Researcher: The target is a DJ-1/PfpI domain-containing protein from Bacillota, with this sequence: MKALVLFANGFEEVEAITQVDFLRRGGIDVTAASIHNDKRVVGAHNIPVEADALLTDVNADEYSIVVLPGGMDGMLNLGGSKEVVAILKKFNEAGKWVAAICASPSILGDNGLVEGKRCTCYPGFEDHMKGGKTCTNEVVVDGNIITSRGPGTSIAFALKMIELLKDKETAIEVGKDCLYLD

The starting minibinder is: QSEYEALSPEEKEQFKELYYDGFKSPEFAKYFLYGGSKEAVDQIFANEDVAEYAYEIYQSFAKKFLKNQ

The predicted pose of the binder on its target:
């Protein structure tokens, strides 16, 4: 199982790093991919990270899930990228997992990926969940679409992805080891 | 033609200036918090497709704030 976590300048540091960290704890092969022409990506709160690869150098067909962190500016850089949108549509058509948190579910809604589906987002972005059935659950799974709400739901979002990609027992073990679960 | 593409060059520059300075309103500051990466903002306005998407998101929030007045 391979996970593609997309990094764009302006990414929400808690949301992005939590997914990379927790998915790797779950034994998932994670690529942190910069959508820019530089592996150095700077978050919304000015924390720089070194991505594993440039997105243009990645074969997206090798991945079982694509993950979109939030951050307003990060979301805009992701959703305005033709390469990113093409990957999302290809994953959706193939029935592969598409996961987005915070503002980034807007990208899914604006590109037709949540039509008729239950979904969530950061409060205030509901108008961009076009055709979706929005709710306020911390993590929502409907079909191949996984959505979550913000930095404070990042761990729940990661544990749900571990459950779906591996199994529930692995997700519980990671949650306990990280002192998130009792 | 999108609403962004219909803007004059002057109107596009006004949007860019507002975005770089876009945390003056408490309502917008919640979503456009100052403290974001300079690299992120520079990337937004270096690419017309990204700037167009930024404008659409901004207009969505502007519409909400006008309805609440």
């Amino acid at each position: 199982m391979k996970a593609l976590v997309l990094f764009a300048n302006g990414f929400e540091e808690v949301e992005a790093i939590t997914q990379v960290d927790f998915l790797r704890r779950g034994g998932i092969d994670v690529t942190a991919a910069s959508i820019h022409n530089d592996k150095r990506v700077v978050g919304a709160h000015n924390i720089p990270v070194e991505a594993d690869a440039l997105l243009t150098d990645v074969n997206a067909d090798e991945y079982s899930i694509v993950v979109l962190p939030g951050g307003m500016d990060g979301m805009l850089n992701l959703g305005g990228s033709k390469e990113v949108v093409a990957i999302l549509k290809k994953f959706n058509e193939a029935g592969k997992w598409v996961a987005a948190i915070c503002a980034s579910p807007s990208i899914l809604g604006d590109n037709g990926l949540v039509e008729g589906k239950r979904c969530t987002c950061y409060p205030g972005f509901e108008d961009h969940m076009k055709g979706g059935k929005t709710c306020t659950n911390e993590v929502v799974v409907d079909g191949n679409i996984i959505t979550s709400r913000g930095p404070g739901t990042s761990i729940a979002f990661a544990l749900k992805m571990i459950e779906l990609l591996k199994d529930k027992e692995t997700a519980i073990e990671v949650g306990k080891d990280c002192l998130y679960l009792d | 033609q999108s609403e962004y593409e219909a803007l004059s060059p002057e109107e596009k520059e006004q949007f860019k200036e507002l975005y770089y300075d876009g945390f003056k309103s408490p309502e917008f500051a919640k979503y456009f918090l100052y403290g974001g990466s300079k690299e992120a903002v520079d990337q937004i306005f270096a690419n017309e497709d990204v700037a167009e998407y930024a404008y659409e998101i901004y207009q969505s929030f502007a519409k909400k704030f006008l309805k609440n007045q």

Modeller: All structures and outcomes here are computed, so each verdict reflects a predicted interface rather than a measured affinity.

Researcher: What does S37N/A40I do, in the binder's loop and second helix?

Modeller: The pair is predicted to boost binding. S37 has no stable contact, whereas N37 hydrogen-bonds to target N46. A40 only grazes target D73, while the larger I40 rests against target N9, G10 and D73. Either swap could be responsible, and both enter the current lead.

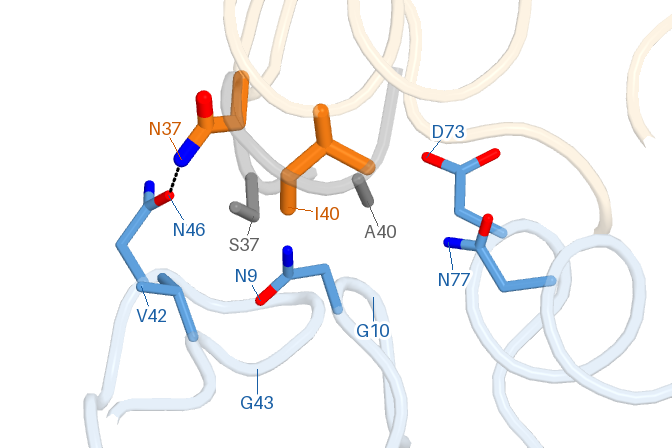
S37N/A40I near target N9, G10, N46 and D73, with old side chains gray, new ones orange and target residues blue. Here and below, any dashes link polar atoms that lie close in one sampled model; some don't hold up in repeat predictions, and the text doesn't count them.

Researcher: And V50L/I57L, in the third helix?

Modeller: This candidate is predicted to diminish binding, so the current lead stays. V50 touches target L76, N77 and G80, but L50 keeps only G80, and neighbouring binder D49 loses its salt bridge to target K82. L57 retains isoleucine's partners, target M72, M75, L76 and H128. That suggests a poorer fit at 50, although contacts also shift elsewhere and neither swap is isolated.

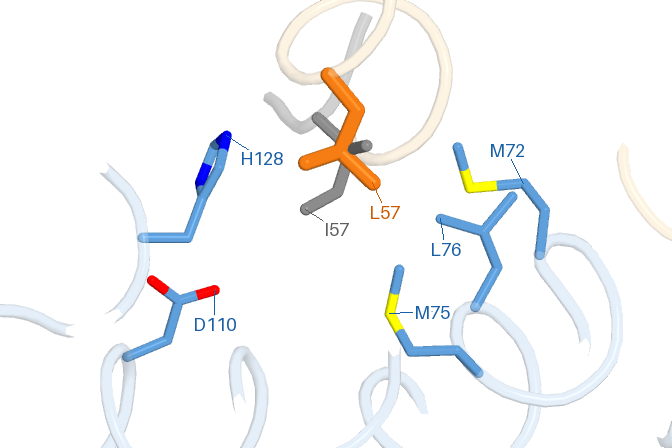
I57L beside target M72, M75, L76 and H128.

Researcher: What about Y53R, on the same helix?

Modeller: It is predicted to diminish binding sharply, leaving no reliable bound arrangement. Y53 lies against target M75, L76, G79 and I107, and both touches and hydrogen-bonds to D110. Arginine could in principle pair with that aspartate, but a flexible, charged chain probably cannot replace a ring on this largely nonpolar patch.

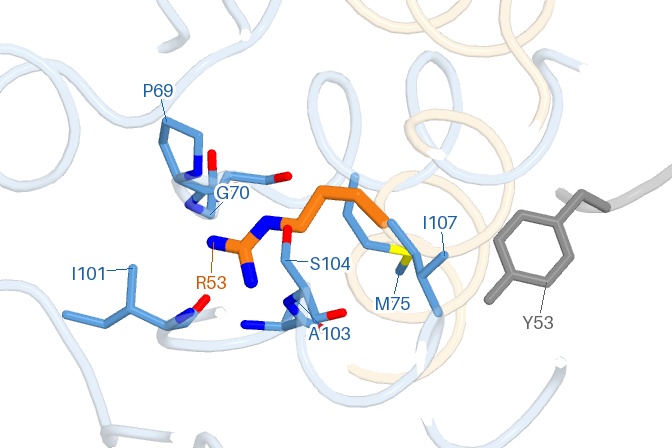
Y53R overlaid on the earlier pose, near target M75, I101 and I107.

Researcher: One turn along, how does E56G fare?

Modeller: Predicted binding is about unchanged, and the current lead keeps glutamate. E56 forms a salt bridge with target K130 but sits near the like-charged D110. G56 merely brushes target H128. Losing an attraction and a repulsion together may even out.

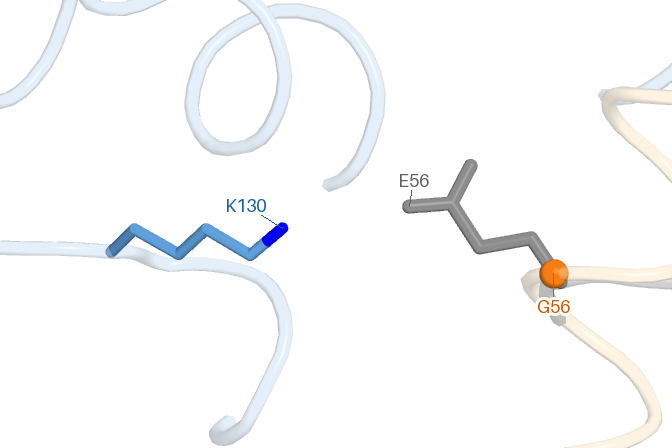
E56G with target K130.

Researcher: Does Y19F, in the first helix, matter?

Modeller: It makes little difference to predicted binding and is not adopted. Phenylalanine lacks the hydroxyl that bonds to target D73, but its ring still meets target L76. That hydrogen bond appears dispensable.

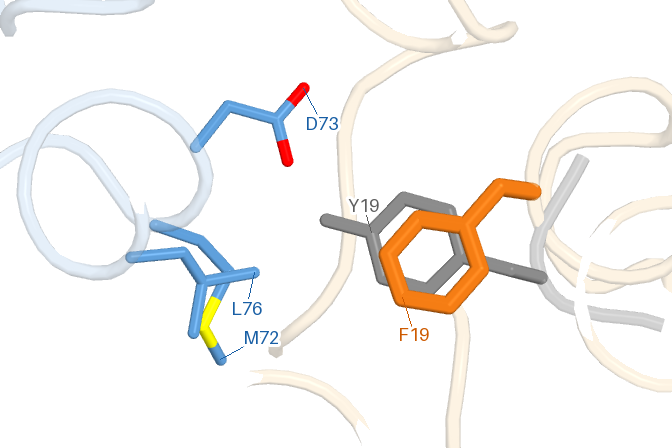
Y19F near target M72, D73 and L76.

Researcher: What happens with E56V?

Modeller: Binding is predicted to stay much the same, so E56 remains. Like glycine, valine gives up both charge interactions and hardly reaches target H128. This position seems tolerant.

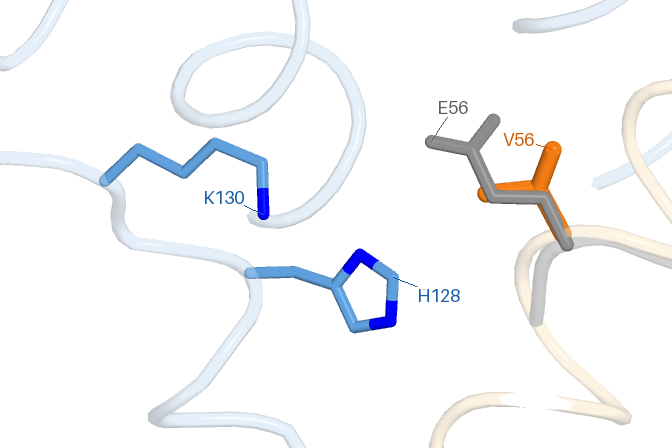
E56V beside target H128 and K130.

Researcher: And I44V/Y53V, across the second and third helices?

Modeller: Together they are predicted to diminish binding greatly, and the candidate cannot be placed with confidence. In the current lead, binder I44 leans on target D73, and Y53 spans the patch from target M75 to D110. Both swaps shrink a contacting side chain. Losing the ring is a plausible cause, but I44V may contribute.

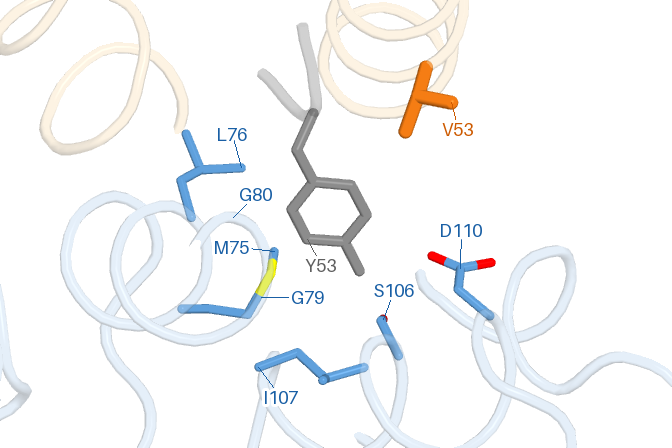
Y53V overlaid on the earlier pose, near target M75, L76, I107 and D110.

Researcher: What of Y34A/F61L, in the loop and third helix?

Modeller: These swaps are predicted to boost binding, and both join the current lead. Y34 makes no lasting contact, while the small A34 settles against target A44. F61 touches target G124 and F125, whereas L61 touches M72 and F125, a suitably hydrophobic pair. Binder K64 also trades a hydrogen bond to target G124's backbone for a salt bridge with E126. The credit cannot be divided.

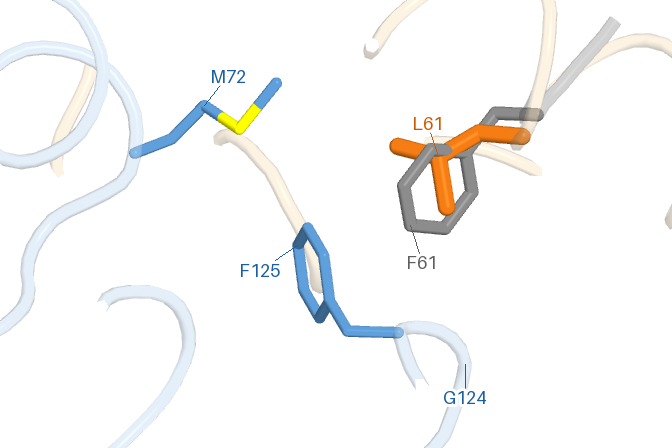
F61L among target M72, G124 and F125.

Researcher: How about V41N, in the second helix?

Modeller: The swap is predicted to diminish binding severely, with no dependable pose. V41 scarcely meets target D73, so contacts do not explain this. Valine may support the binder's own fold, which polar asparagine could unsettle.

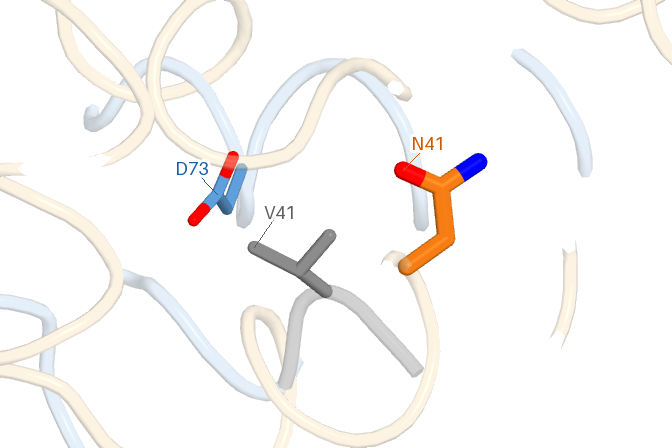
V41N overlaid on the earlier pose, with target D73.

Researcher: And L61N?

Modeller: That is predicted to diminish binding steeply. Leucine sits against target M72 and F125, while asparagine only skims target G124, F125 and H128. The two side chains are similar in size, so polarity is the likely problem.

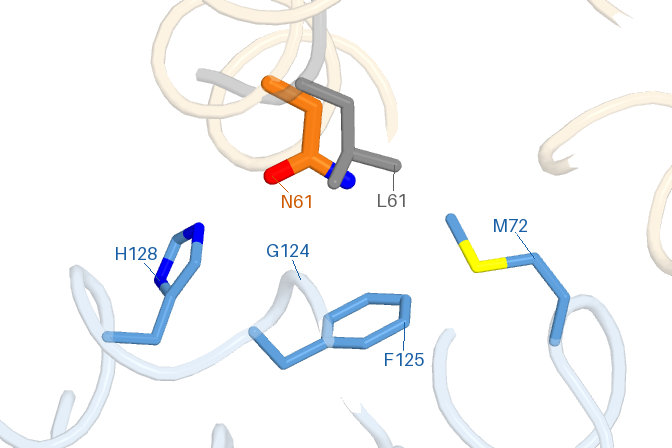
L61N near target M72, G124, F125 and H128.

Researcher: What does A34V/L61E give?

Modeller: It is predicted to diminish binding heavily, and no convincing complex emerges. Valine adds bulk where A34 meets target A44, and glutamate puts a charge where L61 meets target M72 and F125. The asparagine result makes L61E suspect, without clearing A34V.

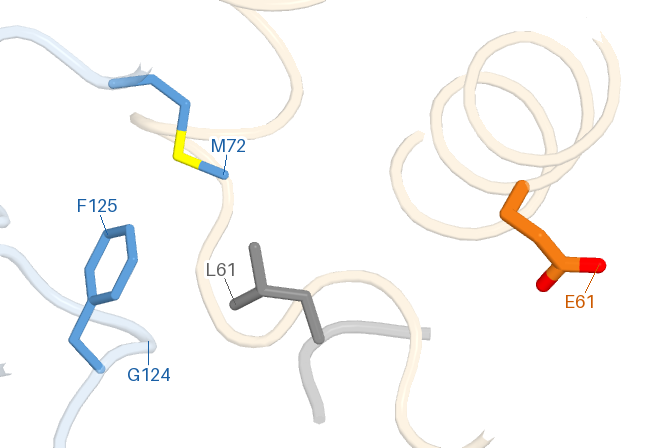
L61E overlaid on the earlier pose, near target M72, G124 and F125.

Researcher: And A34Y/A54V, in the loop and third helix?

Modeller: This pair is predicted to diminish binding drastically, leaving the pose uncertain. The binder's A34 and A54 fit against target A44 and L76, respectively. Tyrosine at 34 is compatible with the starting complex, so crowding by valine at 54 is a reasonable guess, though unproven.

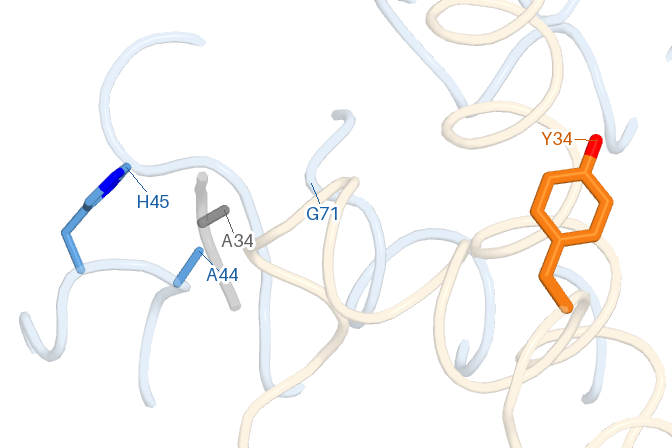
A34Y overlaid on the earlier pose, near target A44, H45 and G71.

Researcher: How does Y53T/L61I compare with the current lead?

Modeller: It is predicted to diminish binding. Of tyrosine's partners, T53 keeps only target L76, while I61 holds target F125 but loses M72. Nearby, binder D49 and V50 lose contacts too. New contacts from binder Y19, K30 and F32 apparently do not make up for the thinner packing along the third helix.

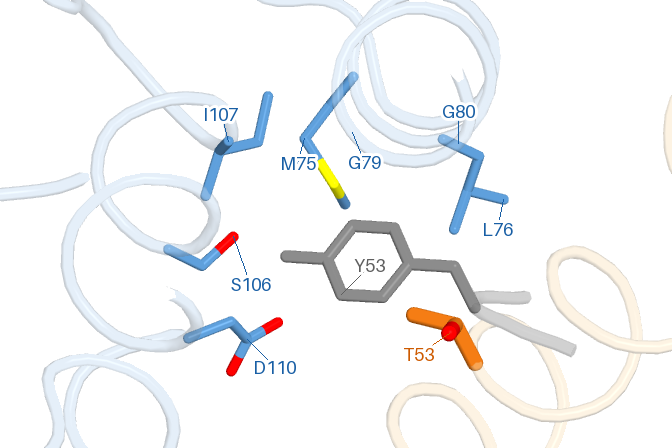
Y53T near target M75, L76, I107 and D110.

Researcher: What about A34I/Q43W, in the loop and second helix?

Modeller: The combination is predicted to diminish binding. I34 touches target H45 instead of A44, and W43 lies against target N9 where glutamine offers a hydrogen bond. Either the shifted loop contact or the lost polar pairing could account for it.

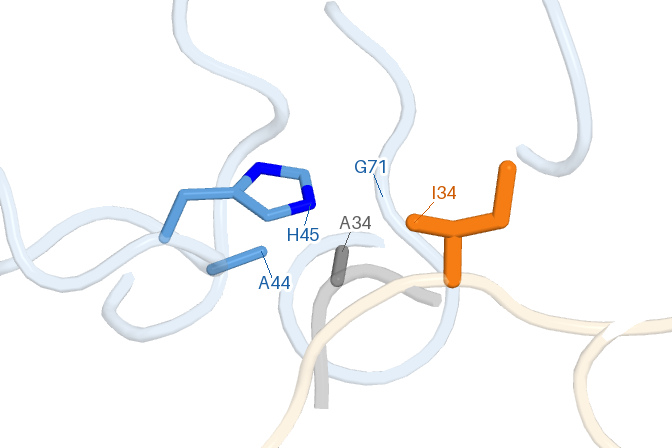
A34I beside target A44, H45 and G71.

Researcher: And Y53F/L61A?

Modeller: Those swaps are predicted to diminish binding. F53 preserves the ring's packing and adds target G80, but cannot hydrogen-bond to target D110. A61 has no persistent contact, presumably being too short to reach leucine's partners. Binder I57 also loses target M72, and binder S60 loses target H128, so the hydroxyl cannot take all the blame.

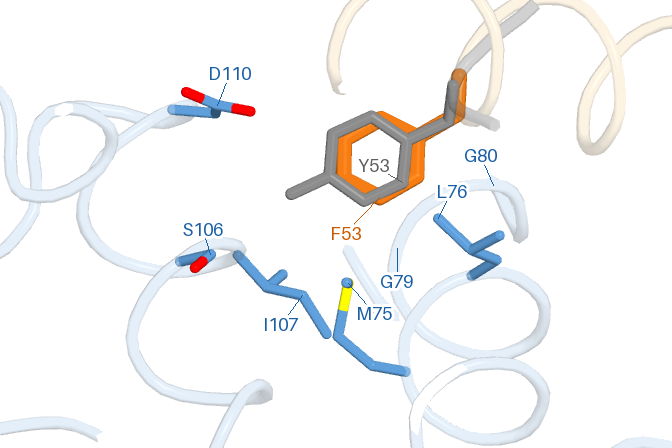
Y53F among target M75, L76, G80, I107 and D110.

Researcher: What if the pair is Y53F/S60E, both on the third helix?

Modeller: This too is predicted to diminish binding. F53 again keeps its packing without the bond to target D110. E60 still touches target H128 but lacks serine's hydrogen bond to it. Both bonds may be useful, though their separate worth is unknown.

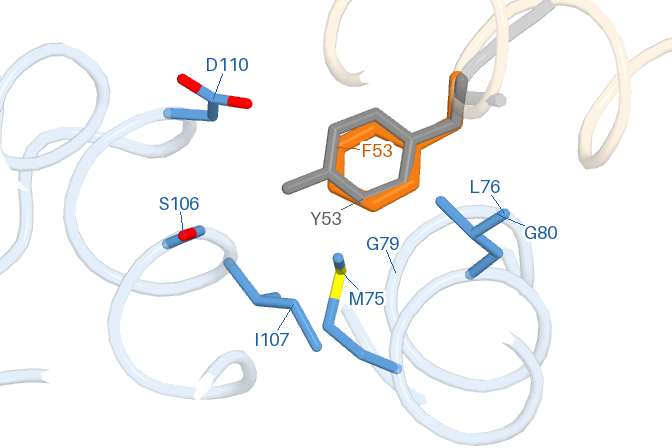
Y53F near target M75, L76, G79, I107 and D110.

Researcher: What does G35V do in the loop?

Modeller: It is predicted to boost binding and is kept. G35 makes only glancing contact with target A44. V35 forms a backbone-to-backbone hydrogen bond with A44 and rests its side chain on target H45, while binder I40 exchanges target G10 for V42. Valine is less flexible than glycine and may hold the loop in a shape suited to that pairing.

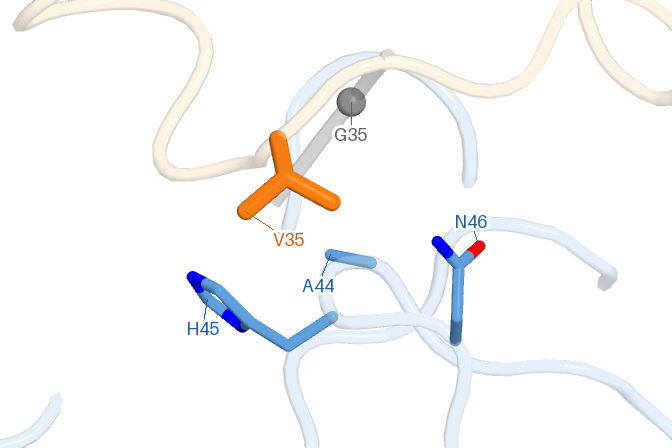
G35V near target A44, H45 and N46, with the old binder overlaid on the new pose.

Researcher: Which design comes out best overall?

Modeller: The one carrying Y34A/G35V/S37N/A40I/F61L. It has a confidently modelled interface and is predicted to bind far better than the start: QSEYEALSPEEKEQFKELYYDGFKSPEFAKYFLAVGNKEIVDQIFANEDVAEYAYEIYQSLAKKFLKNQ

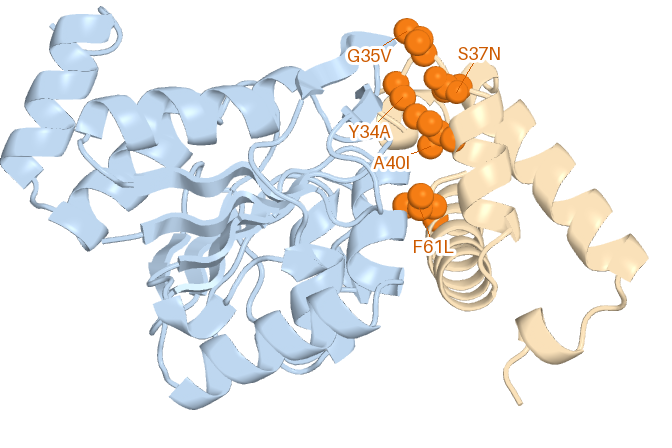
The final complex, with the target pale blue, the binder pale orange and side chains that differ from the start as orange spheres.

Researcher: So what does this target want from a binder?

Modeller: The predictions favor a largely hydrophobic third-helix face, with binder V50, Y53, A54, I57 and L61 covering target M72, M75, L76, I107 and F125. Tyrosine does best among the residues tried at 53, supplying a ring and a hydrogen bond to target D110. Position 61 suits a sizeable nonpolar side chain, and 54 probably a small one. At the edges, binder D49, S60 and K64 pair with target K82, H128 and E126.

In the loop, binder Y31, F32 and L33 cover target M72, Y122 and F125. The predictions favor valine at 35 against target A44 and H45 and, with less certainty about each one's share, alanine at 34, asparagine at 37 and isoleucine at 40. Position 56 and the hydroxyl of Y19 leave room for change. The swaps to avoid are those that remove the ring at 53, put a polar side chain at 61, or replace V41 with asparagine.